The target is a putative pre-16S rRNA nuclease from a Eubacteriaceae bacterium.

Target sequence: MRYMALDVGDVRIGVAISDELGSTSLPHSVIERTNDAEVLNKVTEIINKYKVDVLVVGNPINLDGTTGARSKKTEQFYNYIKKRINIKSLMFDERLTTLAAQRILLDADVSRKKRKEVIDKLAAQQILYSYIEYTKKERN

Starting binder sequence: QDEREREYEEFYRRLHDAARRGDEREVARLKRRAKRKARENDDEDWIVAFFLAILFEQKLRAAQ

A model of the two together, with the target as the first chain:
């Protein structure tokens, strides 16, 4: 079973995919968020190319567990996608700290532009990794 | 191209396996390998792999 995760931002969407067994989480790409229809097309292309079985969309709930404006916007995007794709989809609670990743990148010699793309891919990978680990705990 | 993709996928498999069994030494070795690959090839995919290895290493240290 192959999983795909999205980290939905205002400007860019990070993409991660698993292997076909759903055991590894690989950073994949970044989609520019132009409009929902163009994003849907690119998401659908990836789903078809890799034969993705499950789409996981991160829910950027605040660290204290409350729902903010970003989480509401992400849910609207998710509902748009959900109605228009043929595979199982869900939202998954993400509490990935961008500050930790950004601090690491500041210590490395990485340009500001590359840093943004790297952070987006890492965020998507961490959503996917956390979801896969969550499903393993549910099976036990 | 196929060889490079295979190497990248194998790296991630080893990284996930090492992290799941708590093998900090293997995670550190994989981190150093990814850093070297990123510098040698100026390769964005290996830059991402390097930072992912750092994140896994931090998680293992925090879980002690």
């Amino acid at each position: 079973m192959r999983y795909m995760a999205l980290d939905v931002g205002d400007v860019r969407i990070g993409v991660a995919i698993s292997d076909e067994l759903g055991s590894t989480s690989l950073p994949h790409s970044v989609i520019e968020r132009t409009n929902d229809a163009e994003v849907l097309n690119k998401v659908t292309e990836i789903i078809n190319k890799y034969k993705v079985d499950v789409l996981v969309v991160g829910n950027p709930i605040n660290l204290d567990g409350t729902t903010g404006a970003r989480s509401k916007k992400t849910e609207q995007f998710y509902n748009y996608i959900k109605k228009r794709i043929n595979i199982k989809s869900l939202m998954f609670d993400e509490r990935l700290t961008t500050l930790a990743a950004q601090r690491i990148l500041l210590d490395a010699d990485v340009s500001r532009k590359k840093r943004k793309e790297v952070i987006d891919k890492l965020a998507a990978q961490q959503i996917l990794y956390s979801y896969i680990e969550y499903t393993k705990k549910e099976r036990n | 191209q196929d060889e490079r993709e295979r190497e990248y996928e194998e790296f991630y498999r080893r990284l996930h396996d090492a992290a799941r069994r708590g093998d900090e030494r293997e995670v550190a070795r994989l981190k150093r390998r990814a850093k070297r690959k990123a510098r040698e090839n100026d390769d964005e995919d290996w830059i991402v792999a390097f930072f992912l290895a750092i994140l896994f290493e931090q998680k293992l240290r925090a879980a002690q």

All structures and changes in binding reported here are computed predictions, not measurements.

## Design 1

Problem: The binder's Tyr12, in helix 1, rests on target Leu26 and Pro27. In helix 3, its Phe51 nestles among target Ile104, Leu105, Val118 and Leu122, and its Leu52 meets target Pro27, Leu122 and Gln125. Do p.Tyr12His, p.Phe51Met and p.Leu52Arg undermine predicted binding?

Solution: Yes, they do. No reliable pose emerges, and the three replacements cannot be judged separately. The starting binder remains the current lead, which changes only when a design beats it.

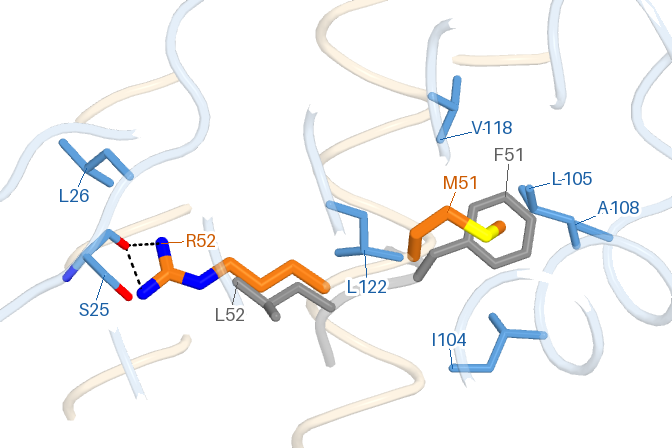
Replacements p.Phe51Met and p.Leu52Arg near target Leu26, Ile104 and Leu122, with old side chains gray, new ones orange and target residues blue. In every panel, a dashed line is a polar contact in that particular model; the text counts only contacts that most of the models share.

## Design 2

Problem: The binder's Arg20 hydrogen-bonds to the target's Ser23 backbone and pairs with its Glu133, while binder Phe56 leans on target Tyr129. How does binding shift, if at all, with p.Arg20Gln and p.Phe56Ser?

Solution: The prediction shifts downward, and the pose is uncertain. Losing a positive charge, an aromatic ring or both may be responsible.

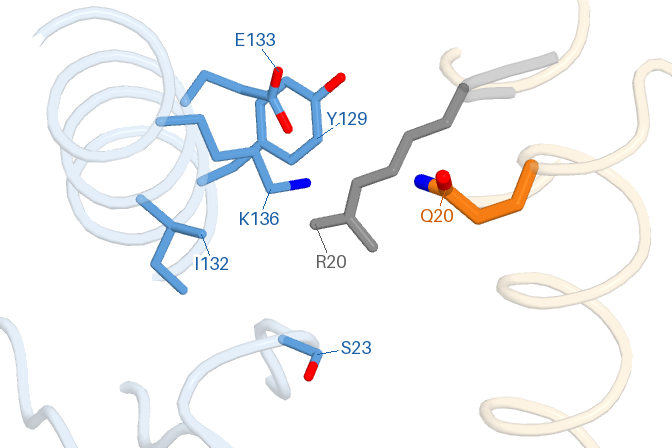
Replacement p.Arg20Gln near target Ser23, Glu133 and Lys136.

## Design 3

Problem: The binder's Tyr8, in helix 1, only grazes target Pro27. Does p.Tyr8Phe improve or worsen binding?

Solution: It greatly improves predicted binding and enters the current lead. Phe8 just brushes target Leu26; binder Ile47 gains target Val118, while binder Val48 loses target Leu122. Dropping the hydroxyl may help the helices settle, but these contacts hardly explain so large a gain.

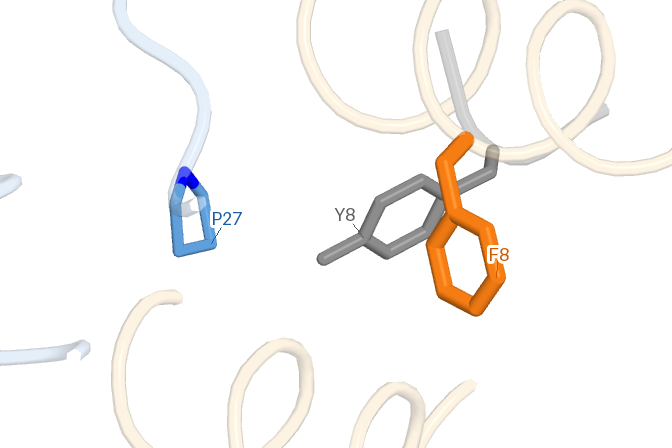
Replacement p.Tyr8Phe near target Pro27.

## Design 4

Problem: In binder helix 3, Glu44 forms a salt bridge with target Lys121 near the like-charged Glu117, and Ile54 touches target Ile104. Is the variant with p.Glu44Leu and p.Ile54Pro a downgrade?

Solution: Yes, a predicted downgrade. Leu44 lies against target Lys114, Glu117 and Val118 but cannot form a salt bridge, and Pro54 makes no lasting contact. Proline, lacking a backbone NH, may also distort the helix.

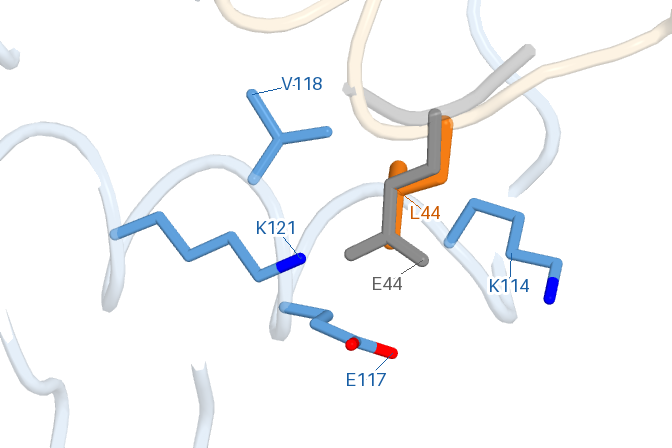
Replacement p.Glu44Leu near target Lys114, Glu117, Val118 and Lys121.

## Design 5

Problem: The binder's Phe56, in helix 3, rests against target Tyr129. Would p.Phe56Trp disrupt binding?

Solution: Yes, modelled binding weakens. Trp56 keeps Tyr129 and binder Val48 regains target Leu122, but binder Leu52 loses target Pro27. In these surroundings, the larger ring may nudge the helix without finding a new partner.

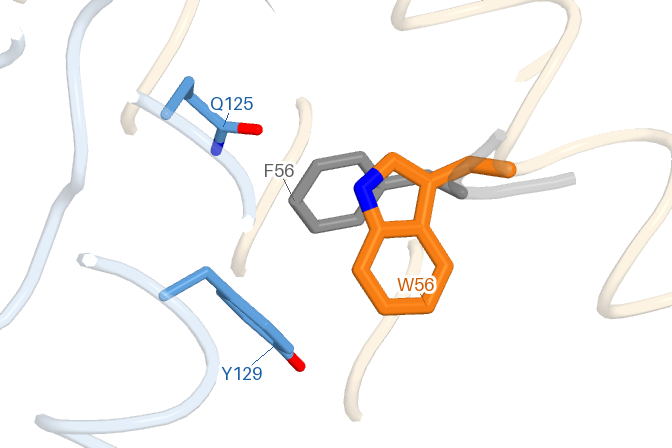
Replacement p.Phe56Trp near target Gln125 and Tyr129.

## Design 6

Problem: In binder helix 3, Ile47 touches target Val118, and Leu52 touches target Pro27, Leu122 and Gln125. Do p.Ile47Tyr and p.Leu52Trp undermine what the current lead does well?

Solution: Yes, predicted binding falls. Tyr47 moves to target Val110, and Trp52 spreads over target Leu122, Gln125, Gln126 and Tyr129. Binder His16 loses its hydrogen bond to the target's Ser25 backbone, suggesting that the added bulk displaces neighbours.

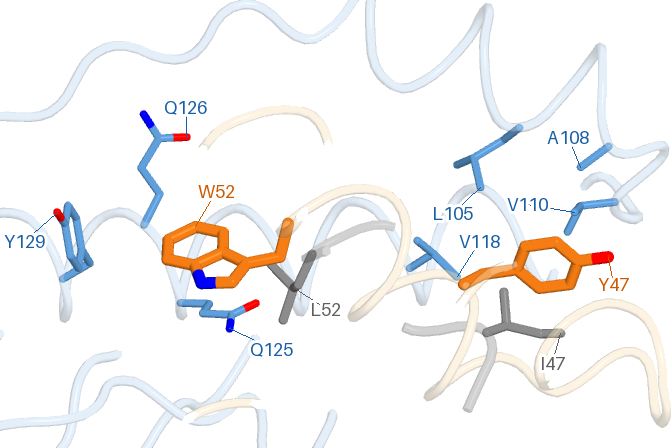
Replacements p.Leu52Trp and p.Ile47Tyr near target Val110, Val118, Gln125 and Tyr129.

## Design 7

Problem: The binder's Arg13 skims target Thr24, its Phe51 fills the hydrophobic patch around target Leu105 and Leu122, and its Lys59 hydrogen-bonds to target Gln126. Where does binding go with p.Arg13Thr, p.Phe51Tyr and p.Lys59Leu?

Solution: Sharply downward, by prediction. Tyr51 touches only target Ile104 and Asp107, Thr13 still skims Thr24, and Leu59 loses the hydrogen bond. The greasy patch may reject a hydroxyl, though no replacement is isolated here.

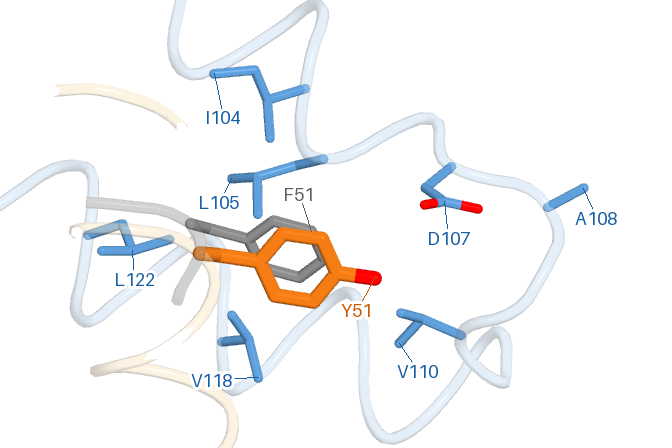
Replacement p.Phe51Tyr near target Ile104, Leu105, Asp107 and Leu122.

## Design 8

Problem: Binder Tyr12 covers target Leu26 and Pro27; binder His16 contacts target Thr24, Ser25 and Tyr129; binder Val48 meets target Pro27, Val118 and Lys121. Do p.Tyr12Ile, p.His16Trp and p.Val48Phe help or hurt binding?

Solution: They hurt predicted binding badly, leaving no dependable pose. All three sit against the target's strand, where such changes in shape may not fit.

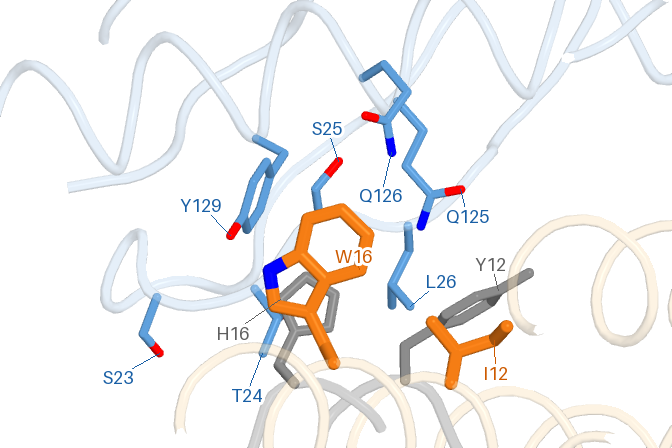
Replacements p.His16Trp and p.Tyr12Ile near target Thr24, Ser25, Leu26 and Tyr129.

## Design 9

Problem: The binder's Tyr12 and Leu52 share target Pro27, and its Leu55 touches target Ala100, Ile104 and Gln126. Should p.Tyr12Asn with p.Leu52Arg and p.Leu55Ile be considered a downgrade?

Solution: Yes, a steep predicted one, without a trustworthy pose. Losing the Tyr12 ring is a plausible cause, but the other replacements may contribute.

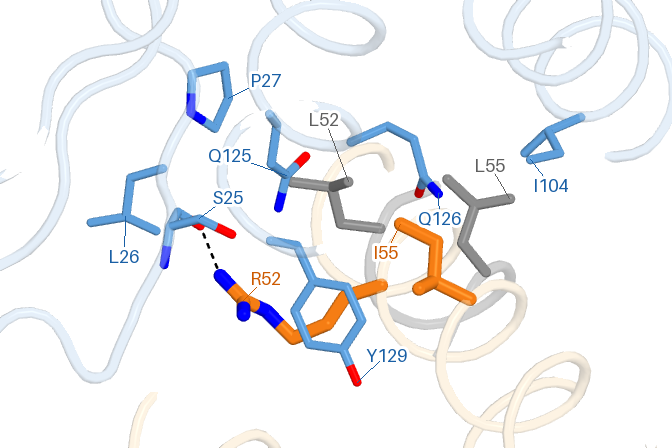
Replacements p.Leu52Arg and p.Leu55Ile near target Pro27, Ile104, Gln125 and Gln126.

## Design 10

Problem: The binder's Ile47 sits against target Val118. Would p.Ile47Phe alone disturb binding?

Solution: Yes, computed binding declines. Phe47 trades Val118 for target Val110, as Tyr47 does in design 6. An aromatic ring seems too large for the spot that isoleucine occupies.

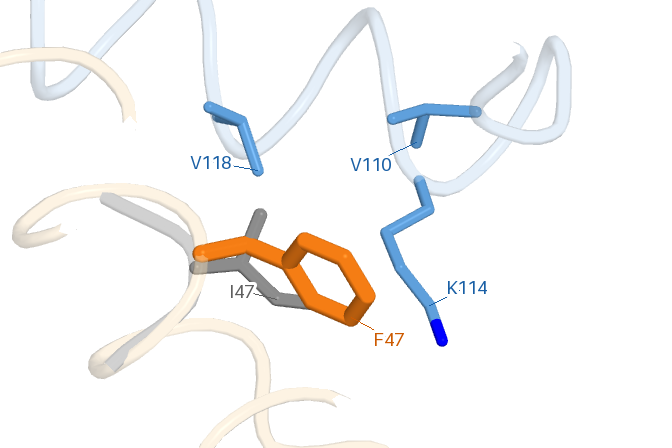
Replacement p.Ile47Phe near target Val110, Lys114 and Val118.

## Design 11

Problem: Binder Tyr12 spans target Leu26 and Pro27, and binder Asp42, in a loop, forms a salt bridge with target Lys114. Do p.Tyr12His and p.Asp42Gly undercut the current lead?

Solution: Yes, binding is predicted to weaken. His12 reaches only Leu26, Gly42 loses the bridge, and binder Ile47 and Leu52 slip off target Val118 and Pro27, respectively. Either the smaller ring or the missing charge could be responsible.

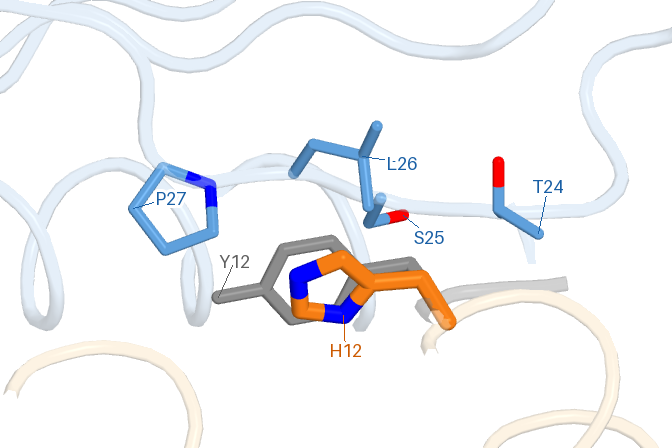
Replacement p.Tyr12His near target Leu26 and Pro27.

## Design 12

Problem: The binder's His16 hydrogen-bonds to the target's Ser25 backbone and joins binder Phe56 against target Tyr129. How does binding shift with p.His16Ala and p.Phe56Leu?

Solution: The prediction drops steeply, and no convincing pose is found. Removing both rings probably leaves Tyr129 poorly covered, and alanine's side chain cannot hydrogen-bond.

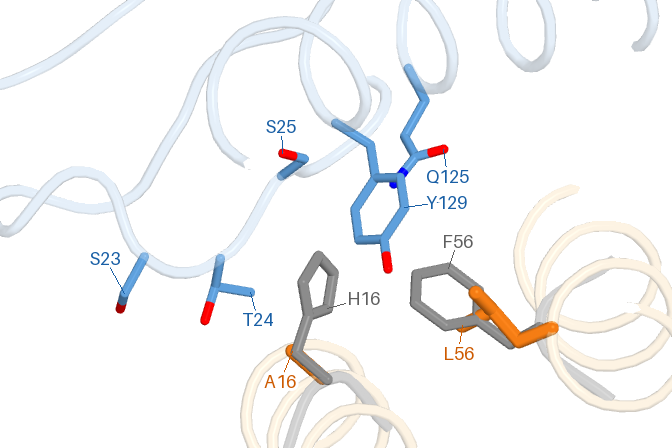
Replacements p.His16Ala and p.Phe56Leu near target Ser25 and Tyr129, with the variant laid onto the earlier design's pose.

## Design 13

Problem: Binder Arg13 lightly touches target Thr24, and binder Phe51 contacts target Ile104, Leu105, Ala108, Val118 and Leu122. Do p.Arg13Glu and p.Phe51Met improve or worsen binding?

Solution: They greatly worsen predicted binding. Met51 keeps all those partners except Val118, and Glu13 stays marginal. Binder Arg20 loses its bridge to target Glu133, as in design 7, which also replaces Arg13. Position 13 may therefore matter indirectly.

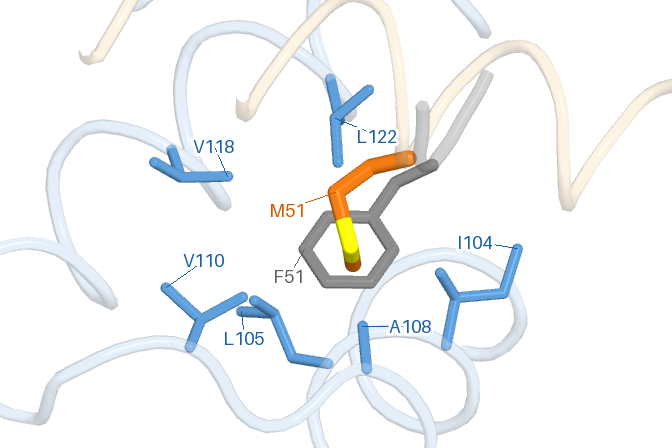
Replacement p.Phe51Met near target Ile104, Leu105, Val118 and Leu122.

## Design 14

Problem: Binder Phe51 occupies the same hydrophobic patch, beside binder Leu52 on target Pro27, Leu122 and Gln125. Is the variant with p.Phe51Met and p.Leu52Arg a downgrade?

Solution: No, a predicted upgrade, and both replacements enter the current lead. Met51 fits against target Ala101, Ile104, Leu105 and Leu122. Arg52 hydrogen-bonds to target Gln125, Gln126 and the Leu122 backbone, while binder Lys59 releases Gln126.

Flexible methionine plausibly suits the greasy patch, and arginine its polar rim, though neither is tested alone. Design 1 carries the same pair but has His12 and Tyr8, so the benefit apparently depends on helix 1.

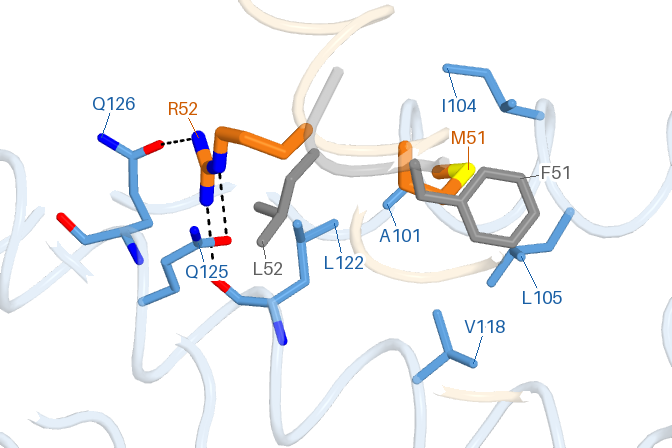
Replacements p.Phe51Met and p.Leu52Arg near target Ala101, Leu105, Leu122, Gln125 and Gln126.

## Design 15

Problem: The binder's Tyr12 and Arg13 face target Thr24 to Pro27, and its Asp42 pairs with target Lys114. Would p.Tyr12Glu, p.Arg13Tyr and p.Asp42Arg disrupt binding?

Solution: Yes, severely in the prediction, with no credible pose. Glutamate would put charge against a nonpolar surface, and Arg42 could repel Lys114.

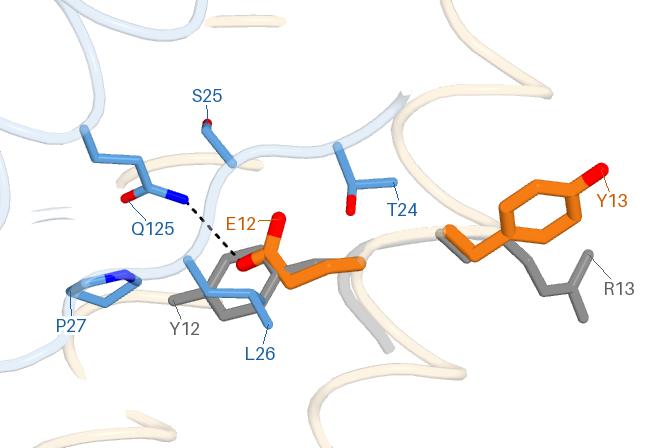
Replacements p.Tyr12Glu and p.Arg13Tyr near target Thr24, Leu26 and Pro27.

## Design 16

Problem: Binder Glu9 lies on target Leu26, while binder Asp42 and Asp45 pair with target Lys114 and Lys121, respectively. Do p.Glu9Leu, p.Asp42Glu and p.Asp45Pro undermine the current lead?

Solution: Yes, predicted binding suffers greatly. Leu9 moves to target Asp19 and Thr24, Glu42 scarcely reaches Lys114, and Pro45 has no stable contact. Losing both bridges, along with binder His16's hydrogen bonds to target Ser25, probably contributes.

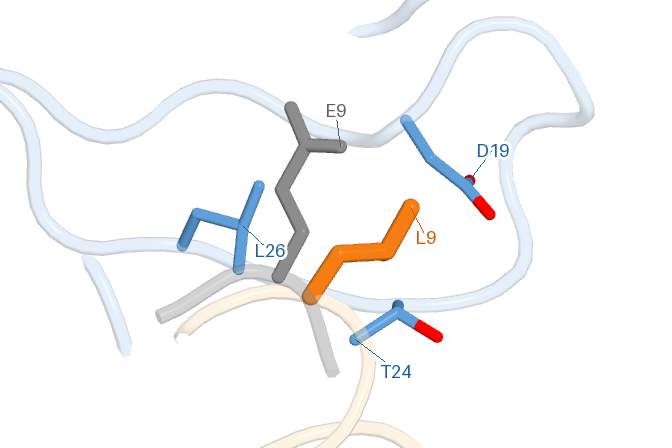
Replacement p.Glu9Leu near target Asp19, Thr24 and Leu26.

## Design 17

Problem: Binder Phe8 brushes target Leu26, and binder Phe56 rests on target Tyr129. Which way does binding move with p.Phe8Tyr and p.Phe56Trp?

Solution: Far downward, in the model. Both positions keep their partners, but binder His16 loses target Thr24 and its hydrogen bonds to Ser25. Restoring the hydroxyl may unsettle helix 1, consistent with design 3, though Trp56 may share responsibility.

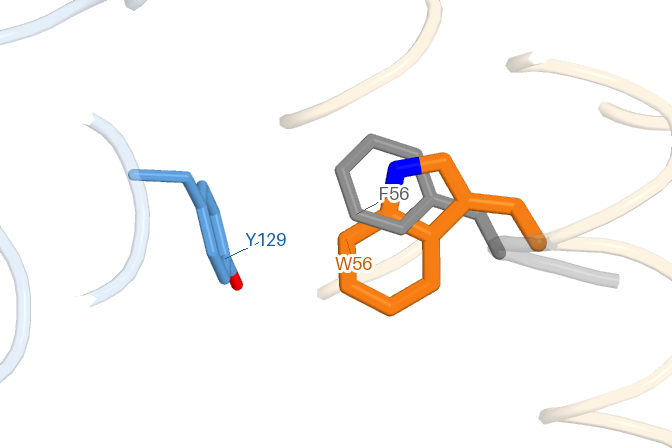
Replacement p.Phe56Trp near target Tyr129.

## Design 18

Problem: Binder Phe8 grazes target Leu26, binder Arg20 pairs with target Glu133 near Lys136, and binder Phe56 touches target Tyr129. Do p.Phe8Tyr, p.Arg20Asp and p.Phe56Leu improve or worsen binding?

Solution: They worsen it greatly, by prediction. Asp20 bridges to Lys136 and hydrogen-bonds to Tyr129 but faces the like-charged Glu133, and Leu56 hardly reaches Tyr129. With Tyr8 present, binder His16 again loses its bonds to target Ser25. The new bridge apparently cannot compensate.

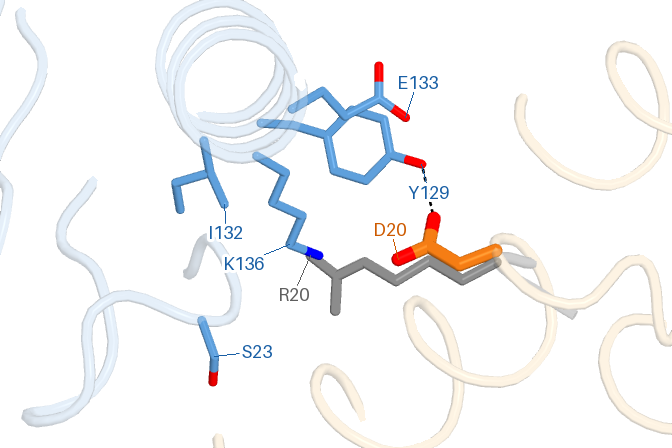
Replacement p.Arg20Asp near target Tyr129, Glu133 and Lys136.

## Design 19

Problem: The binder's Ala19, in helix 1, has no consistent target contact. Its Phe56 rests on target Tyr129, to which its Lys59 now hydrogen-bonds. Is the variant with p.Ala19Phe, p.Phe56Trp and p.Lys59Glu a downgrade?

Solution: No, a large predicted upgrade, and all three enter the current lead. Phe19 and Trp56 both lie against Tyr129, while Glu59 makes no lasting contact. Enclosing that tyrosine from two helices is a plausible explanation. Since designs 5 and 17 fare worse with Trp56, the gain probably needs Phe19, Glu59 or the combination.

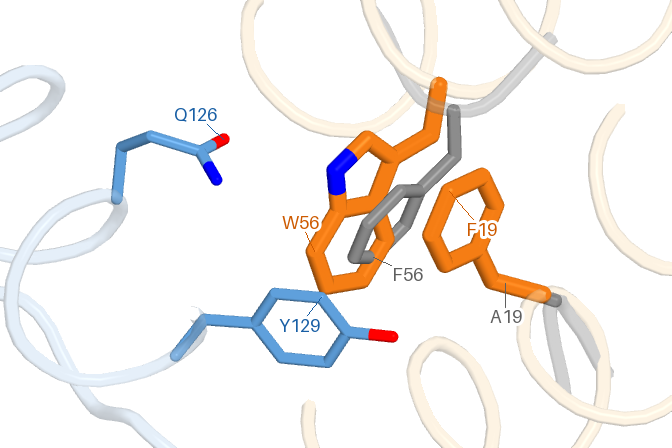
Replacements p.Phe56Trp and p.Ala19Phe near target Gln126 and Tyr129.

## What the target wants

Design 19 is the best overall, with a confidently modelled interface and far better predicted binding than the start. It carries p.Tyr8Phe, p.Ala19Phe, p.Phe51Met, p.Leu52Arg, p.Phe56Trp and p.Lys59Glu.

Final binder sequence: QDEREREFEEFYRRLHDAFRRGDEREVARLKRRAKRKARENDDEDWIVAFMRAILWEQELRAAQ

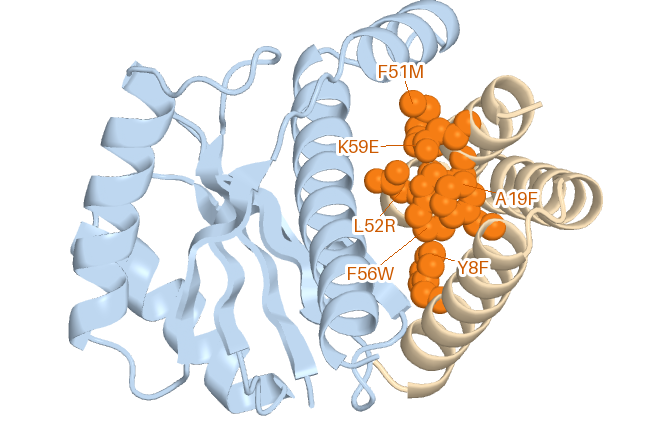
The whole final complex, with the target pale blue, the binder pale orange and side chains that differ from the start as orange spheres.

Along the target's strand, the predictions favor binder Tyr12 over target Leu26 and Pro27, binder His16 hydrogen-bonding to target Ser25, and phenylalanine over tyrosine at binder position 8. Around target Tyr129, they favor the binder's aromatic Phe19 and Trp56 together.

On the target's hydrophobic helical face, they favor aliphatic binder residues at 47, 48 and 54, with Met51 in the patch and Arg52 bonding to target Gln125 and Gln126. At the edges, they favor complementary charges: binder Arg20 for target Glu133, and binder Asp42, Glu44 and Asp45 for target Lys114 and Lys121.

The predictions disfavor aromatics at binder position 47 and, on evidence from combined replacements only, a hydroxyl at 51, smaller side chains at 56, prolines in helix 3, and giving up Tyr12, Arg13, His16 or the salt bridges.